Mutations in an antibody Fv modelled against a bacterial DUF4160 domain-containing protein

The starting Fv sat mainly on a helical surface of the target, a bacterial DUF4160 domain-containing protein, and reached onto an adjacent strand. All structures and binding effects described here came from computational prediction, not from experiment.

Target: MPTVLYISGWRLFFYSNEGSEPIHIHAQKADMECKFWILSEEVDIKEAFSFNLSTSGRKEIRKIIFKNFDLIVDSWNAYFNK

Starting design: VH: EVQLVESGGGLVQPGGSLRLSCAASGFDFSDSRMHWVRQAPGKGLEWVASIRIDVSYTSYADSVKGRFTISADTSKNTAYLQMNSLRAEDTAVYYCARDSLLDDSDGYTYEIIDYWGQGTLVTVSS VL: DIQMTQSPSSLSASVGDRVTITCRASQSIEDFLAWYQQKPGKAPKLLIYSASSLASGVPSRFSGSRSGTDFTLTISSLQPEDFATYYCQQDHRYTTFGQGTKVEIK

Predicted structure:
């Protein structure tokens, strides 16, 4: 599971077997877990699922994903040779 | 305690090159996101480039892509801006800047440019 | 391409006046907006981040608000040290600054 970024206790990563799915990012902090679809053309994200994700946790991870949007996209493309 | 000191500005001819340095102290340099922001005389602020040092990830404004390169040397706690193929419109004060991790009013962590150097002047003129 | 339209480009005001400066984003940037103050010959100073959060050491007469893609910096009672140029900055995608608002003494 390649890690893209650690910040503020969040780990952002990919599963290596999900390269055929649309571009997305997994994130976890403590018992919170989530997945967001990356809408590259819109510069936007859509929550795919979450587990134990608090309202404050959701706001925080969304800010982290947007602030690091291009890093996430470039890391996905590099890892999956796209 | 946080200090950012730019150097390397000066007079250069169009088509020339110049390397700016930003010596950093008072924080964990290798765990930082650093920026160059410029300001032409009498004009507003323009973001130029950024680097997230721990993962060596760089980004550039369209106006400088292919001509400028941001880099960092963690052994010297120094960020650099290599400027090539300089044009008159690159004339500006160049600021080095650093993100802080701040909690917003709801308690959520937010990355934002907070610390700035005092700038170094680059003049591109015949 | 997120464009920030800052207005006015300049204003004249007296000490004690309420001053309002606006920035409009060309698309949604959520609350990813900051305000900076810059005095002549000095580097910018962070005032407001995340649309409405006051940076450390910034006086409470400064406040920020958001209505959709419209963002407002308000100085409730202008002080002599507040005569400066103010910039908004979005950081939703890359970084874009507004063109600036110069606040001058009347």

Numbering is sequential along each chain. Binder residues are marked VH or VL, and unmarked residues belong to the target. CDR-H3 and the VL loops surrounded the basic helical stretch of K59, R62, K63 and K67, offering it several acidic side chains. CDR-L3 covered V43, F66 and D70, while CDR-H2 met L5, N68, D70, L71 and D74. Each mutant was built on and compared with the baseline, the best design up to that point.

Mutant 1. What VL F32→Y produced was weaker predicted binding. This CDR-L1 ring lay against K63 and F66 with or without the hydroxyl, which found no hydrogen-bond partner on the target. Elsewhere, VH V55 lost touch with L71, but the contacts did not clearly explain the decline. The mutation was dropped.

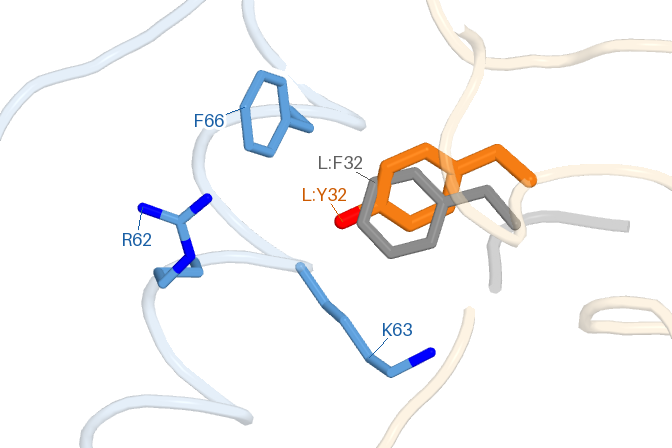
VL F32→Y beside R62, K63 and F66, with the old side chain in gray, the new one in orange and target residues in blue. Dashes in these pictures mark polar contacts in a single prediction; the discussion ignores those that don't recur across predictions.

Mutant 2. When the binder carried VH Y108→M, its predicted affinity held roughly steady. Methionine rested against S56, K59 and E60 just as the tyrosine had, suggesting that this CDR-H3 position did not need an aromatic ring. The baseline was unchanged.

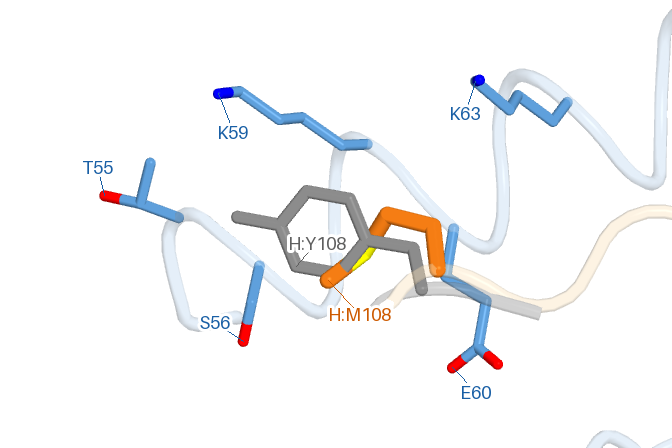
VH Y108→M with T55, S56, K59, E60 and K63.

Mutant 3. With VL D31→N and VL S50→L, predicted binding came out far weaker than for the baseline. VL D31 had only grazed K59 and K63, and VL S50 in CDR-L2 had hydrogen-bonded to K63. The mutant could not be placed reliably on the target. Removing a negative charge and a hydroxyl near these lysines may have been costly, but the effects could not be separated. Both mutations were discarded.

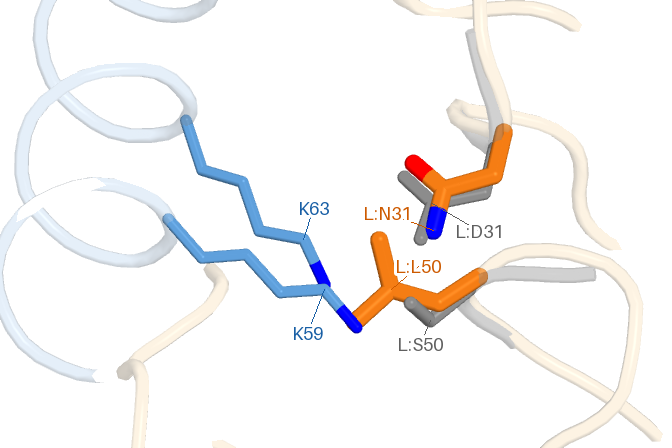
VL D31→N and VL S50→L overlaid on the baseline pose, near K59 and K63.

Mutant 4. VL R93→Y produced much tighter predicted binding. The CDR-L3 arginine had lain against V43 and formed a salt bridge with D70. Tyrosine kept both neighbours, now hydrogen-bonding to D70, and also reached F69. An uncharged side chain probably suited this partly nonpolar patch better. K63 changed partners too, leaving VH D104 and VL S50 for a salt bridge with VL D91, and VL E30 no longer sat near the like-charged D44. This mutant became the baseline.

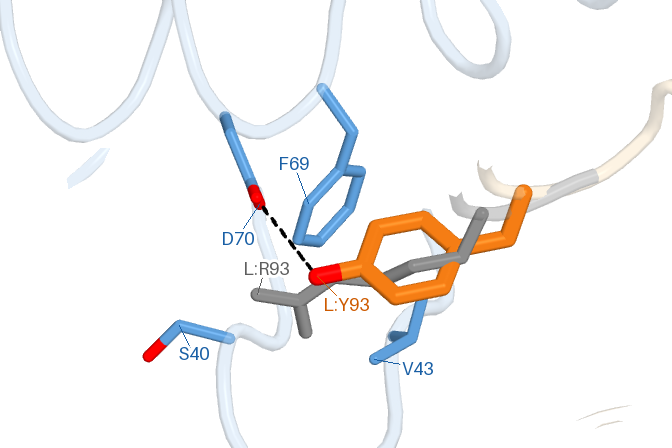
VL R93→Y among S40, V43, F69 and D70.

Mutant 5. Once the binder carried VH R33→F, its predicted affinity rose. The CDR-H1 arginine had hydrogen-bonded to the backbone of K67, but had also put a positive charge beside that lysine. Phenylalanine still leaned on K67, and relief from repulsion plausibly outweighed the lost bond and the loss of contact between VH R52 and L5. The mutation joined VL R93→Y in the baseline.

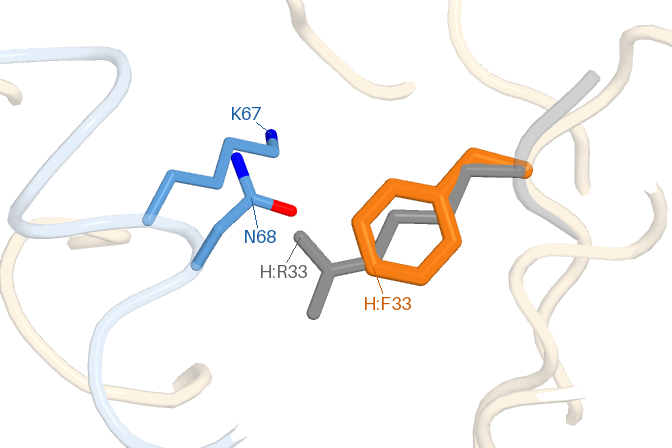
VH R33→F next to K67 and N68.

Mutant 6. With VH Y57→L and VL F32→I, modelled binding was far weaker than for the baseline. VH Y57 in CDR-H2 had spanned D70, L71 and D74, hydrogen-bonding to the D70 backbone and to D74, while VL F32 had covered K63 and F66. With both rings replaced by branched aliphatic groups, no dependable binding mode emerged. This mutant alone could not apportion the loss, and it was set aside.

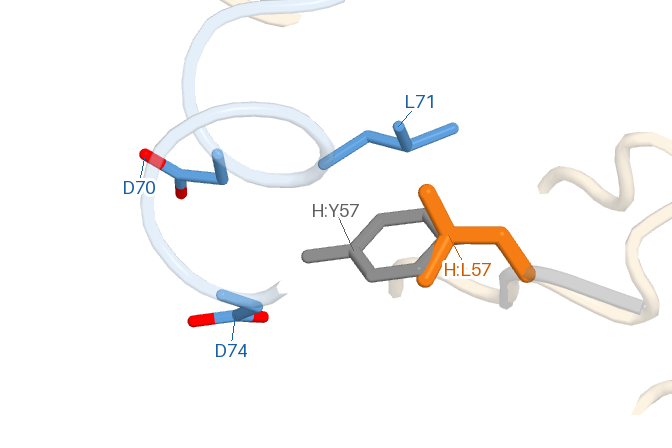
VH Y57→L overlaid on the baseline pose, with D70, L71 and D74.

Mutant 7. What VH I112→T and VL H92→F produced together was essentially unaltered predicted binding. VH residue 112 in CDR-H3 only brushed K67, before and after. In CDR-L3, phenylalanine took over the histidine's contact with F66, one ring standing in for another. Neither mutation was kept.

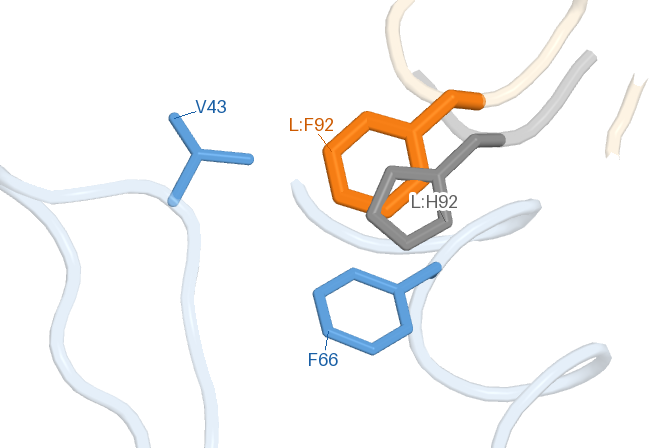
VL H92→F facing V43 and F66.

Mutant 8. When the binder carried VL Y93→I, its computed affinity stayed about level. Isoleucine gave up F69 and the hydrogen bond to D70, but kept V43 and gained F66, with small contact gains elsewhere. The advantage over the original arginine therefore seemed to lie in uncharged, hydrophobic packing rather than in a bond to D70. The baseline retained tyrosine.

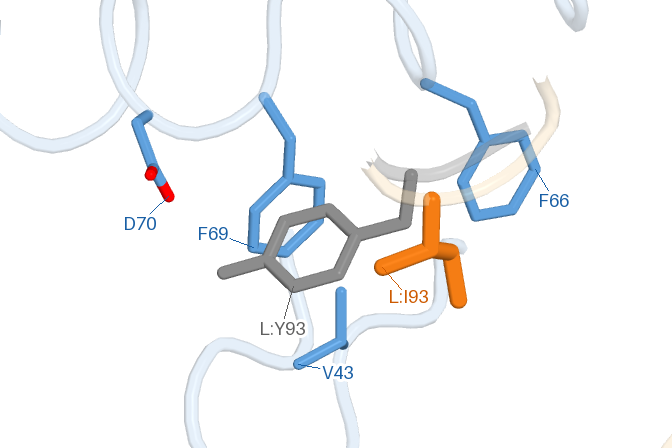
VL Y93→I with V43, F66, F69 and D70.

Mutant 9. With VH Y57→F and VH I112→D, predicted binding came out about equal to the baseline. Phenylalanine preserved the packing across D70, L71 and D74 without the tyrosine's hydrogen bonds. VH residue 112, previously at the fringe of K67, now formed a salt bridge with K63. The ring may have mattered more than its hydroxyl, although the new bridge could have masked a loss. The pair was not adopted.

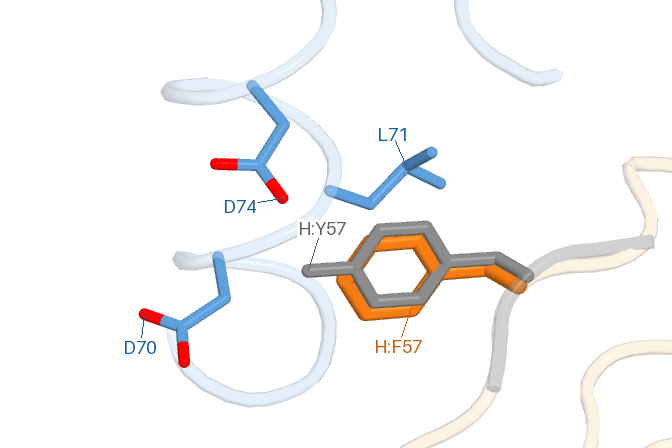
VH Y57→F against D70, L71 and D74.

Mutant 10. VH T109→A left predicted binding much as it was. Alanine no longer reached S8 in a target loop, but this CDR-H3 residue kept its hydrogen bond to E60, which was made through the binder's backbone. The threonine side chain apparently added little, and the baseline stood.

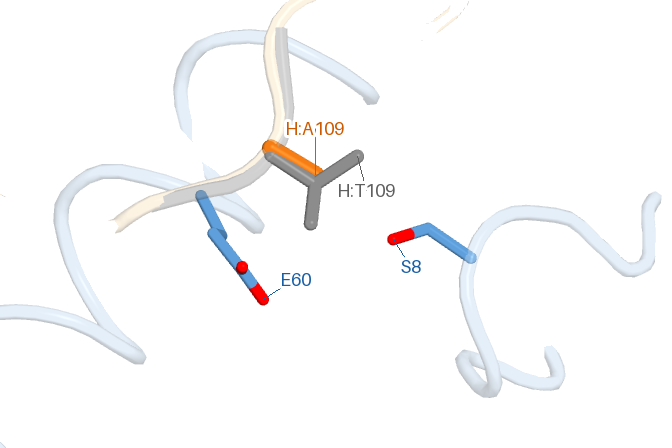
VH T109→A near S8 and E60.

Mutant 11. With VL F32→E in the binder, predicted affinity held about steady. Glutamate stayed against K63, without a salt bridge, and let go of F66, while VH Y108 lost contact with E60. A ring was thus dispensable here, perhaps because an acid suited the basic surroundings, and the cost of tyrosine remained unexplained. The mutation was not carried forward.

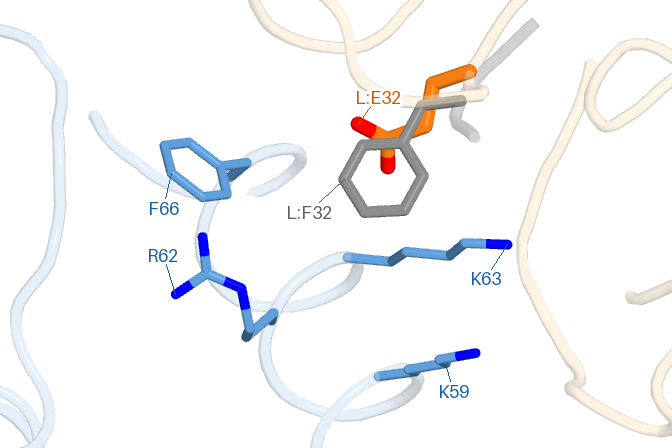
VL F32→E with K59, R62, K63 and F66.

Mutant 12. With VL D91→L, predicted binding came out weaker than for the baseline. This CDR-L3 aspartate had formed salt bridges with K63 and K67, along with a backbone hydrogen bond to K63. Leucine made no persistent contact with the target, implying that the lysines needed a charged partner here. Aspartate was retained.

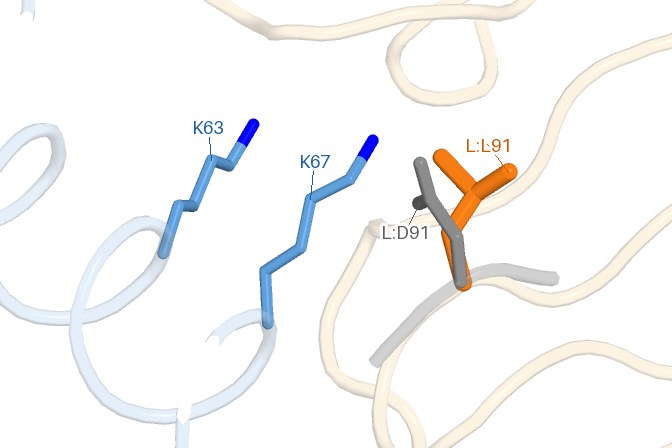
VL D91→L near K63 and K67.

Mutant 13. What VH Y57→T produced was much weaker predicted binding. The short side chain touched only L71, forfeiting the packing and hydrogen bonds at D70 and D74. Taken with the phenylalanine and leucine mutants, this pointed to a need for a broad ring across the helix, and suggested that the change at this position could have accounted for mutant 6. Tyrosine stayed.

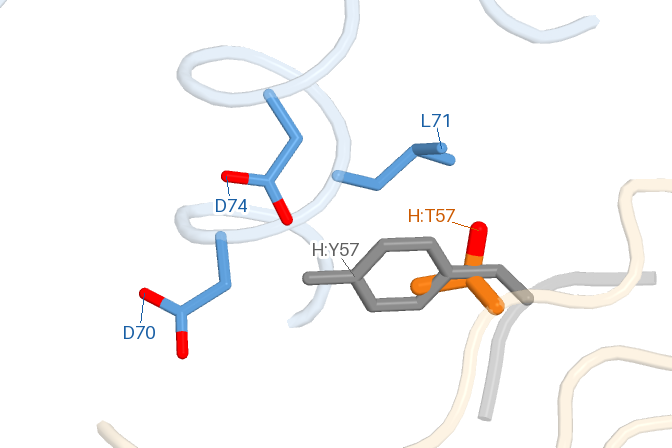
VH Y57→T with D70, L71 and D74.

Mutant 14. When the binder carried VH R52→W and VH D99→Q, its predicted affinity fell sharply. In CDR-H2, tryptophan exchanged a hydrogen bond to N68 for packing on I7. In CDR-H3, glutamine lost the aspartate's salt bridge and hardly met K67. VH E111 also lost its hold on K67, although VL T95 gained a hydrogen bond there. Disruption around this lysine was a plausible cause, but neither mutation was tested alone. Both were dropped.

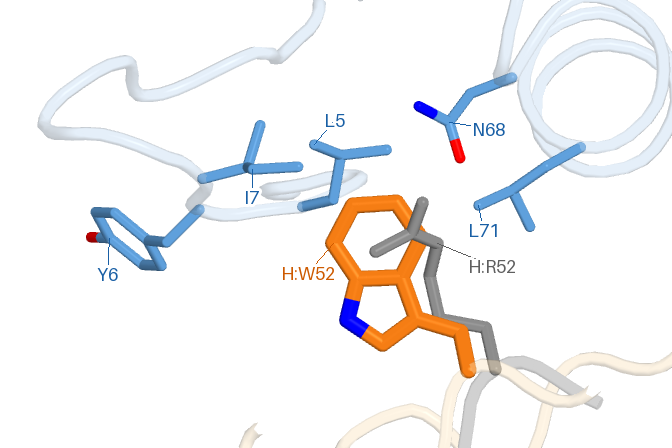
VH R52→W among L5, Y6, I7, N68 and L71.

Mutant 15. With VH Y108→N and VL Y94→R, predicted binding came out stronger than for the baseline. Asparagine left K59, kept E60, and settled against S56, hydrogen-bonding to its backbone. In CDR-L3, arginine replaced the tyrosine's packing and hydrogen bond at D70 with a salt bridge. VH R52 also regained L5. Either polar match could have supplied the improvement, and both mutations were kept.

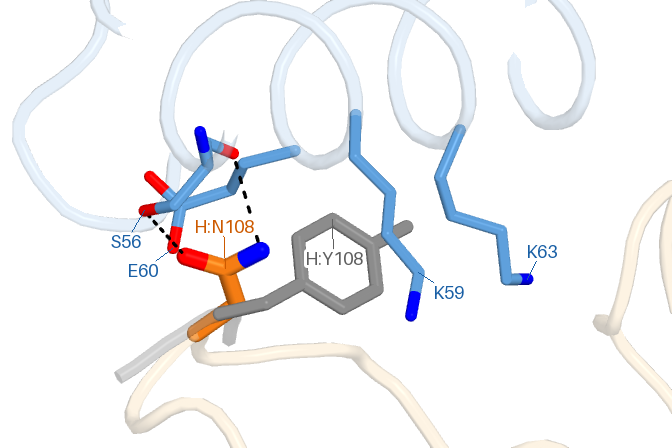
VH Y108→N with S56, K59, E60 and K63.

The best design overall was mutant 15, carrying VH R33→F, VH Y108→N, VL R93→Y and VL Y94→R. It was predicted to bind far better than the starting Fv, and its interface was modelled with confidence.

Final design: VH: EVQLVESGGGLVQPGGSLRLSCAASGFDFSDSFMHWVRQAPGKGLEWVASIRIDVSYTSYADSVKGRFTISADTSKNTAYLQMNSLRAEDTAVYYCARDSLLDDSDGNTYEIIDYWGQGTLVTVSS VL: DIQMTQSPSSLSASVGDRVTITCRASQSIEDFLAWYQQKPGKAPKLLIYSASSLASGVPSRFSGSRSGTDFTLTISSLQPEDFATYYCQQDHYRTTFGQGTKVEIK

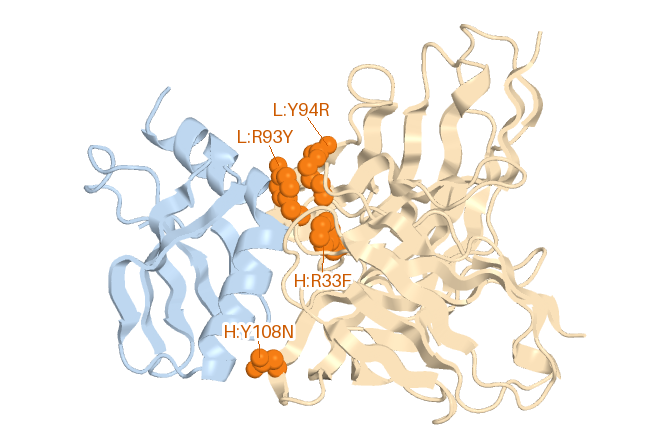
The whole final complex, with the target in pale blue, the binder in pale orange and side chains that differ from the start as orange spheres.

For this target, the predictions favored acidic partners for K63 and K67, most clearly at VL 91 and possibly at VH 99, with phenylalanine in place of arginine beside K67 at VH 33. They favored an aromatic ring at VH 57 across D70, L71 and D74, and an uncharged, hydrophobic side chain, tyrosine or isoleucine, at VL 93 over V43. Asparagine at VH 108 near S56 and arginine at VL 94 opposite D70 were supported only as a pair. VH 109 and, in combination, VH 112 and VL 92 tolerated the changes tried.

The predictions argued against a positive charge crowding K67, a short side chain at VH 57, leucine at VL 91 and tyrosine at VL 32. They also disfavored jointly replacing the polar side chains of VL D31 and VL S50, or of VH R52 and VH D99, with the residues tried here.